# An antibody Fv against a Bastillevirinae DUF5405 protein

The binder, an antibody Fv, covers a stretch of β-strand on the target, together with neighbouring loops and a helical face bearing positive charges. The target is a DUF5405 domain-containing protein from Bastillevirinae, and the sequence may be one domain of it. All structures are computed, and every change in binding is a prediction rather than a measurement.

Target: MNIQLNENYKLTSDQHNVILNRKNKKKEDNPNTEDTYSAIAFYPNLEQACNGLIDKEIRLSEATSIEQLVNDMTKLKDEIVVAIKESGGK

Starting design: VH: EVQLVESGGGLVQPGGSLRLSCAASGFTFSDYTITWVRQAPGKGLEWIGYIYVYDGDTYYASWAKSRSTISRDTSKNTVYLQMGSLRAEDMAVYYCARSDGGEPVSMYAWGQGTTVTVSS VL: AIRMTQSPSSFSASTGDRVTITCQASESSEFALSWYQQKPGKAPKLLIYYNDELQSGVPSRFSGSGSGTDFTLTISSLQPEDFATYYCAQLDPYSLRPIVFGGGTKVEIK

Numbering is sequential along each chain. Binder residues are marked HC (heavy chain) or LC (light chain), and unmarked residues belong to the target. Each trial modifies the incumbent, the best design so far.

Initially, HC Gly102 makes a backbone-to-backbone hydrogen bond with Phe42, and LC Glu30 and LC Ala32 do likewise with Ala39. Side chains from both chains surround Phe42, while acidic binder residues pair with Arg22, Lys25, Lys56 and Arg59.

## HC G101P+E103D+Y108D and LC S95T

Carrying these substitutions, the binder is probably far weaker than the incumbent. No reliable pose emerges. Of the replaced residues, only HC Glu103 is firmly engaged, lying against Ala41 and pairing with Lys56. Proline may distort CDR-H3 beside its backbone bond to Phe42, but the effects cannot be separated.

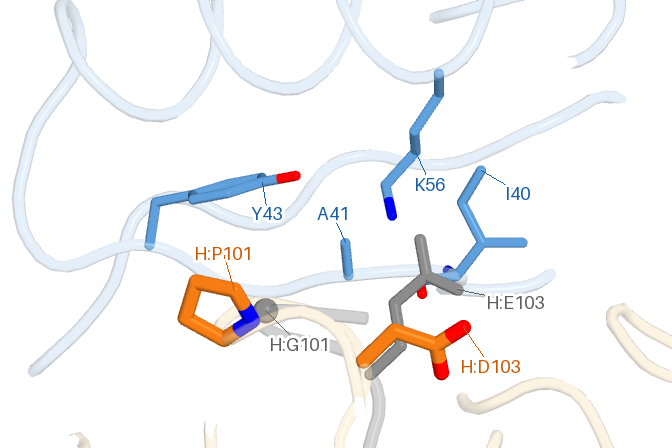
HC E103D+G101P near Ile40, Ala41, Tyr43 and Lys56, with old side chains gray, new ones orange and target residues blue. Each close-up shows one of several predicted models, with close polar atoms joined by dashes; the description keeps to bonds found in a majority of the models.

## HC Y54V+D100I and LC E53Q+L91F

Of the incumbent and this variant, the better predicted binder is the incumbent, by far. The variant's placement is uncertain. It removes the charges through which HC Asp100 pairs with Arg59 and LC Glu53 with Arg22 and Lys25, a plausible cost. It also alters HC Tyr54 against Gln48 and LC Leu91 against Phe42.

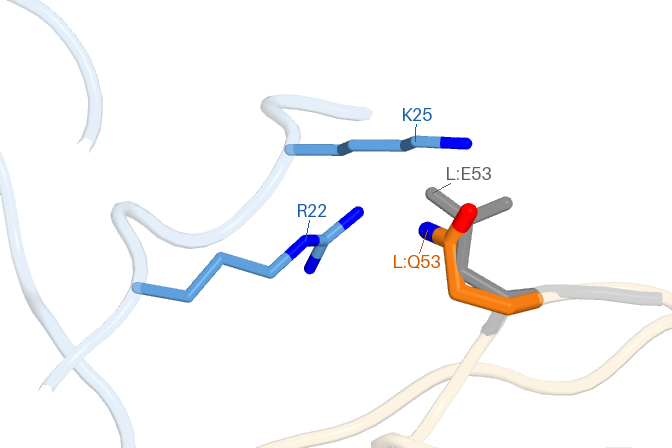
LC E53Q, laid onto the incumbent's pose, beside Arg22 and Lys25.

## HC Y50E and LC E30D+A32V+D52N

Relative to the incumbent, this set makes the predicted interaction much weaker. No dependable complex results. HC Tyr50 loses the ring that meets Phe42, LC Asp52 loses the charge that pairs with Arg22, and both residues bonded to the Ala39 backbone change. Any of these could contribute.

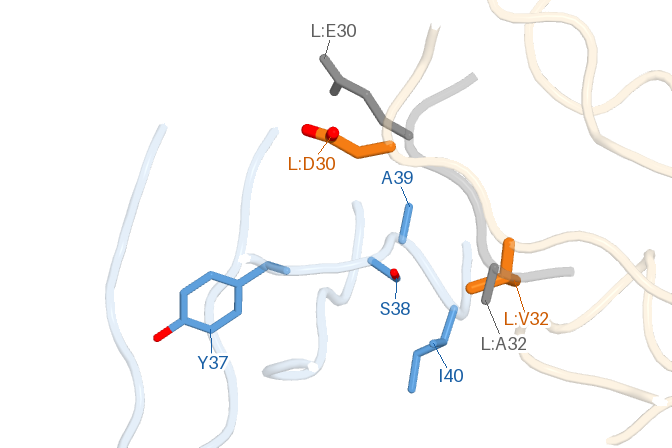
LC A32V+E30D beside Tyr37, Ser38, Ala39 and Ile40.

## HC G102S and LC A32V+E53G+L91D

With these substitutions, the binder is probably much weaker than the incumbent. The model finds no convincing pose. Two small backbone-bonding residues grow, LC Glu53 gives up its salt bridges, and a carboxylate replaces the leucine against Phe42, where burying a charge would likely be costly.

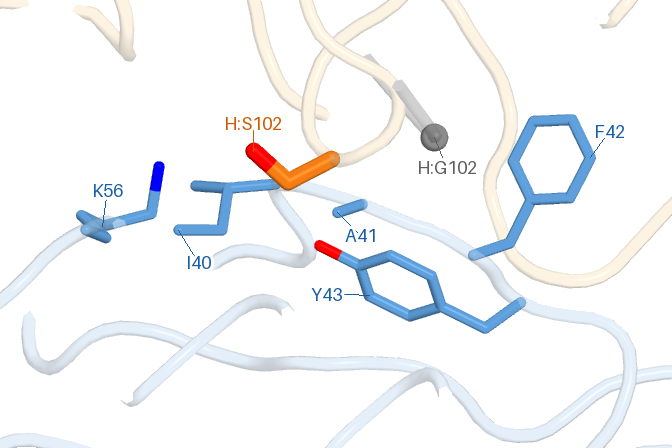
HC G102S, laid onto the incumbent's pose, near Ala41, Phe42 and Tyr43.

## HC G102I

Between the incumbent and the HC G102I variant, the better predicted binder is the incumbent. Isoleucine keeps the backbone bond to Phe42 and adds packing on Phe42 and Tyr43, while HC Tyr52 gains a hydrogen bond to Gln48. These gains do not explain the decline; a branched residue may strain a loop conformation suited to glycine.

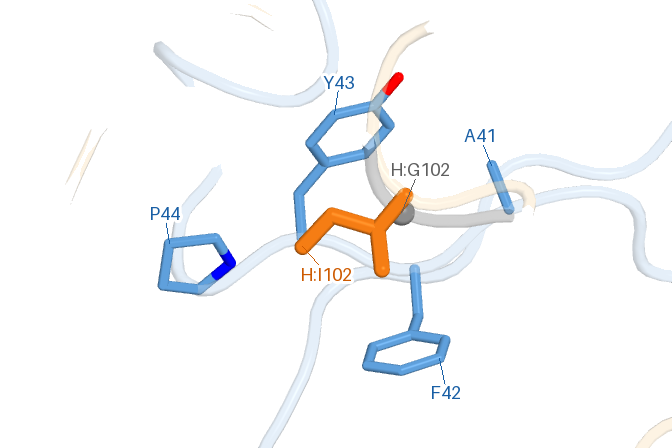
HC G102I beside Ala41, Phe42, Tyr43 and Pro44.

## LC A32M

Relative to the incumbent, LC A32M makes the computed interaction far weaker. This substitution alone leaves no reliable pose. The alanine's backbone bond to Ala39 holds CDR-L1 close to the target strand, which probably leaves too little room for methionine.

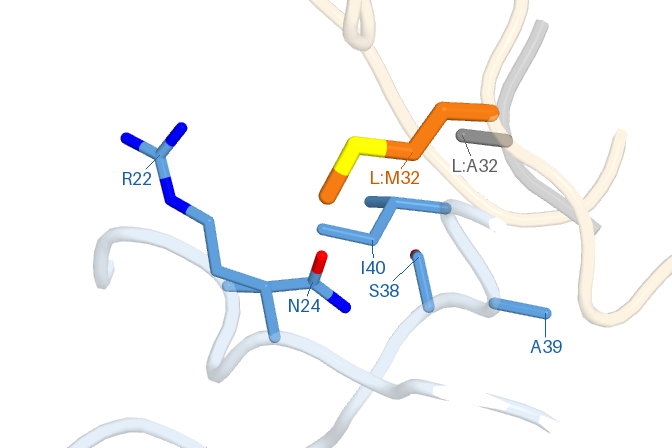
LC A32M among Arg22, Asn24, Ser38, Ala39 and Ile40.

## LC F31N

Carrying LC F31N, the binder is probably about as strong as the incumbent. Phenylalanine packs on Ala39 and Phe42, whereas asparagine only grazes them and Ser38. HC Tyr50 and HC Pro104 lose their packing on Phe42, and LC Ala32 gains Ile40. The ring appears dispensable, but the substitution is not retained.

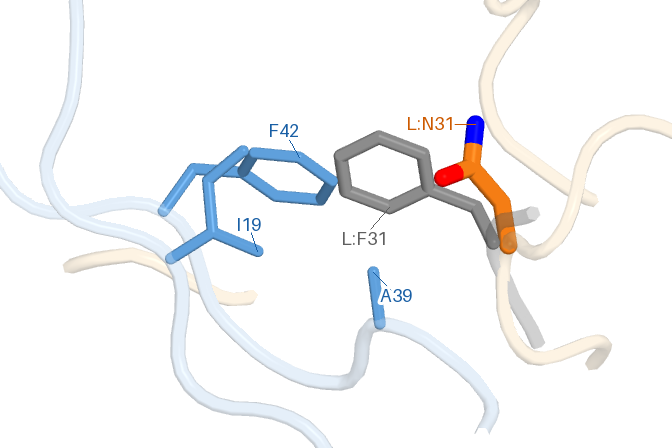
LC F31N near Ile19, Ala39 and Phe42.

## HC Y52Q+D100S+E103Q and LC Y50K

Of the two designs, the incumbent is predicted to bind far better than this variant. No trustworthy pose remains. Both CDR-H3 carboxylates, the partners of Arg59 and Lys56, are neutralized, and lysine replaces the LC tyrosine that contacts Arg22, Ile40 and Lys56. Lost attraction and added repulsion are likely causes. HC Tyr52 makes little contact to begin with.

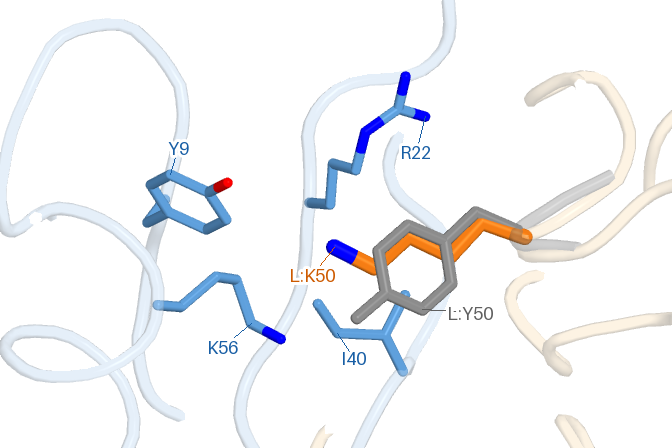
LC Y50K, laid onto the incumbent's pose, near Arg22, Ile40 and Lys56.

## HC G101Y

Relative to the incumbent, HC G101Y makes the predicted interaction stronger. Glycine only brushes Tyr43, whereas tyrosine rests against Tyr43, Pro44 and Gln48, apparently covering unused surface. LC Ala32 gains packing on Ile40 and LC Leu96 on His16, while HC Tyr50 and HC Pro104 lose theirs on Phe42. The variant becomes the incumbent.

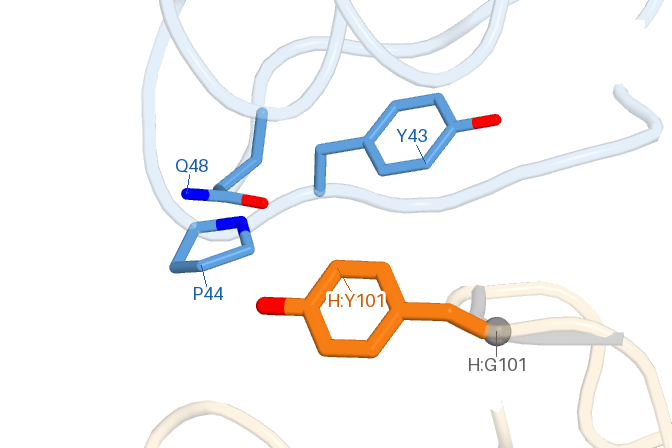
HC G101Y beside Tyr43, Pro44 and Gln48.

## HC Y54R and LC A32L+Y50T+N51P

Carrying this set, the binder is probably far weaker than the incumbent. It cannot be placed with confidence. Leucine may crowd LC position 32, as methionine seems to. The set also removes the tyrosine rings against Gln48 and Ile40, and the asparagine that hydrogen-bonds to Ser38.

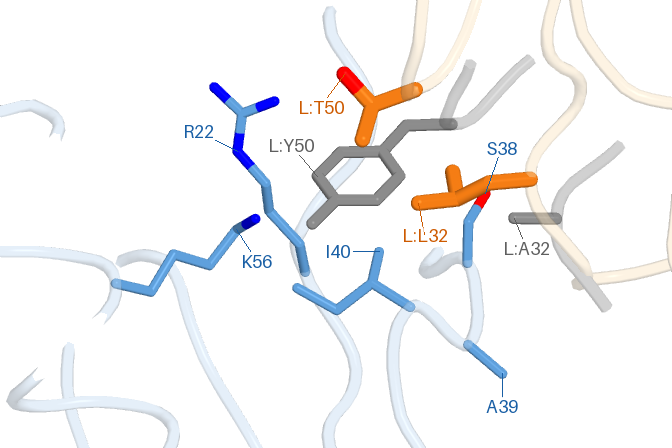
LC A32L+Y50T near Arg22, Ser38, Ala39, Ile40 and Lys56.

## LC Y50E

Of the incumbent and the LC Y50E variant, neither is clearly the better predicted binder. Glutamate keeps the packing on Ile40, forms salt bridges with Arg22 and Lys56, and adds a backbone hydrogen bond with Arg22. The cost of stripping water from these charges may offset the gain. The incumbent stays.

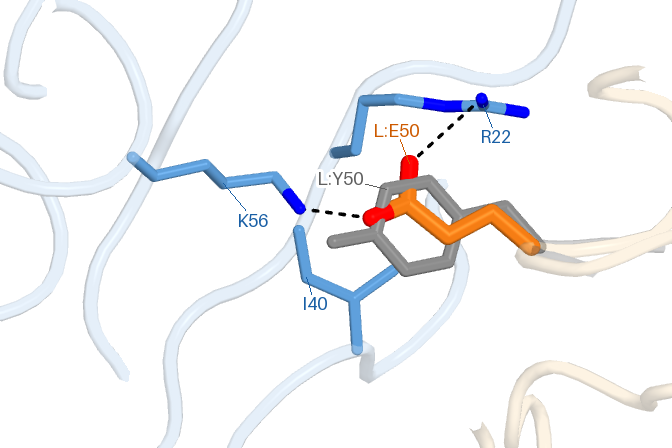
LC Y50E beside Arg22, Ile40 and Lys56.

## HC E103N and LC F31W+Y50Q+N51A

Relative to the incumbent, these substitutions greatly weaken the modelled interaction. The pose is unresolved. The charge facing Lys56 and the side chain bonded to Ser38 are both removed, glutamine replaces the ring on Ile40, and tryptophan adds bulk beside Phe42. No single cause is isolated.

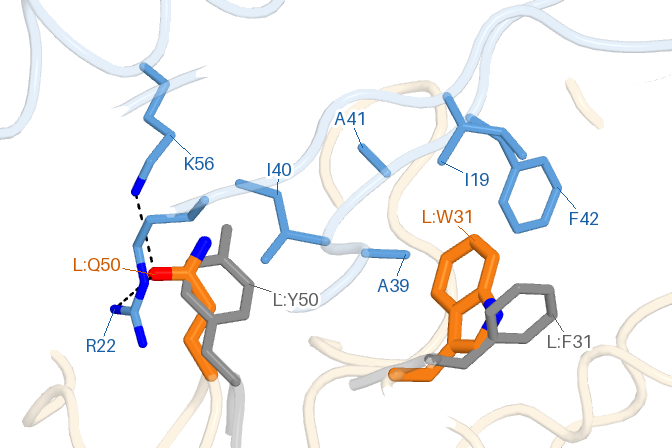
LC Y50Q+F31W near Arg22, Ala39, Ile40, Phe42 and Lys56.

## HC D57F+Y101F and LC A32L+E53D

With this combination, the binder is probably much weaker than the incumbent. LC Leu32 packs on Ser38 and Ile40 but lacks the backbone bond to Ala39. The shorter LC Asp53 makes no lasting contact, LC Asn51 loses Ser38, and LC Asp52 loses its salt bridge with Arg22. HC Phe101 keeps Tyr43 and Gln48, ceding Pro44 to HC Phe57, and LC Arg97 gains a hydrogen bond to Asn17. The light-chain losses are the likelier explanation.

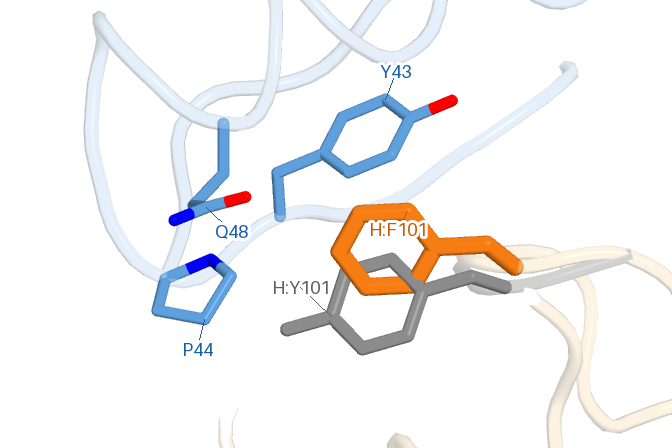
HC Y101F beside Tyr43, Pro44 and Gln48.

## HC D55V

Between the incumbent and the HC D55V variant, the prediction favors neither. Aspartate skims Pro44, valine skims Pro44 and Gln48, and LC Leu96 loses His16. The position appears peripheral, and the incumbent stays.

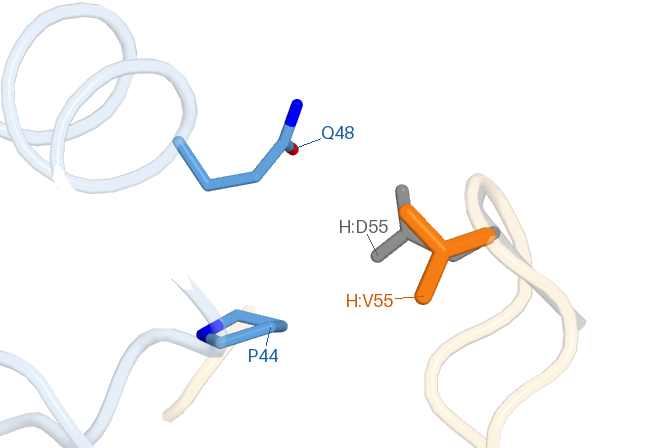
HC D55V near Pro44 and Gln48.

## HC Y52I+Y101R+E103D and LC Y50M

Relative to the incumbent, this set makes the predicted interaction stronger. LC Met50 gives up tyrosine's hydrogen bond to Lys56 but keeps the packing on Arg22 and Ile40, adds a backbone hydrogen bond with Arg22, and reaches Leu60. LC Tyr49 and LC Glu53 also meet Leu60, suggesting that flexible methionine lets CDR-L2 settle against the helix.

HC Arg101 trades ring packing for a hydrogen bond to Gln48, and HC Asp103 keeps the Lys56 salt bridge while releasing Ala41. HC Ile52 loses tyrosine's packing on Pro44 and its bond to the Phe42 backbone. HC Pro104 regains Phe42, while LC Phe31, LC Ala32 and LC Leu96 lose Phe42, Ile40 and His16, respectively. No substitution can be credited alone, and all four are retained.

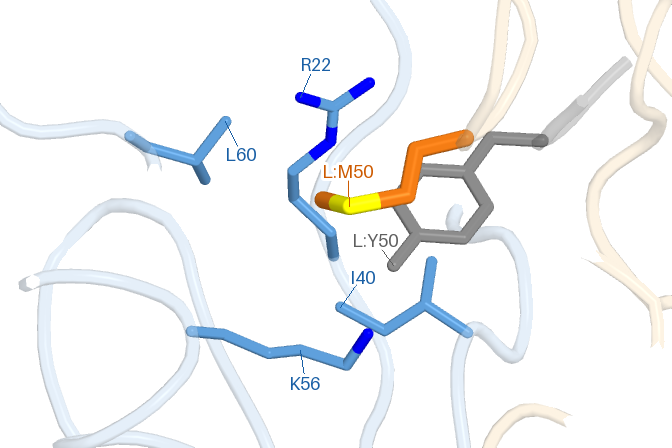
LC Y50M among Arg22, Ile40, Lys56 and Leu60.

## Final design

The best design differs from the start by HC Y52I+G101R+E103D and LC Y50M. It is predicted to bind far better, with moderate confidence in the interface.

Final sequence: VH: EVQLVESGGGLVQPGGSLRLSCAASGFTFSDYTITWVRQAPGKGLEWIGYIIVYDGDTYYASWAKSRSTISRDTSKNTVYLQMGSLRAEDMAVYYCARSDRGDPVSMYAWGQGTTVTVSS VL: AIRMTQSPSSFSASTGDRVTITCQASESSEFALSWYQQKPGKAPKLLIYMNDELQSGVPSRFSGSGSGTDFTLTISSLQPEDFATYYCAQLDPYSLRPIVFGGGTKVEIK

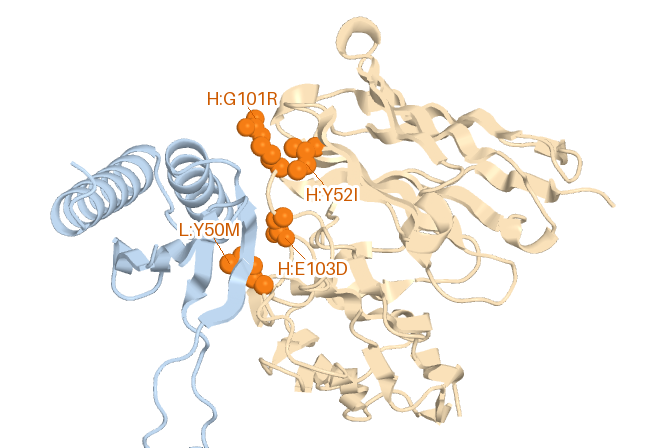
The final complex, with the target pale blue, the binder pale orange and side chains that differ from the start as orange spheres.

## What the target wants from a binder

The predictions favor backbone pairing with Ala39 and Phe42 through small residues, alanine at LC 32 and glycine at HC 102. HC Pro104, LC Leu91 and LC Arg97 cover Phe42, and the arginine also engages Asp14 and Asn17. HC 101 benefits from a side chain that reaches Gln48, either tyrosine or, in combination, arginine. LC 50 accepts tyrosine, glutamate or methionine against Ile40, with methionine extending to Leu60 in the best design.

The favored designs keep carboxylates at HC 100 for Arg59, HC 103 for Lys56, and LC 52 and 53 for Arg22 and Lys25, along with LC Asn51 for Ser38. These residues change only in combinations, so their individual importance is inferred. LC 31 and HC 55 appear tolerant. The predictions argue against bulk at LC 32 or HC 102 and, less directly, against removing acidic residues opposite the target's positive charges.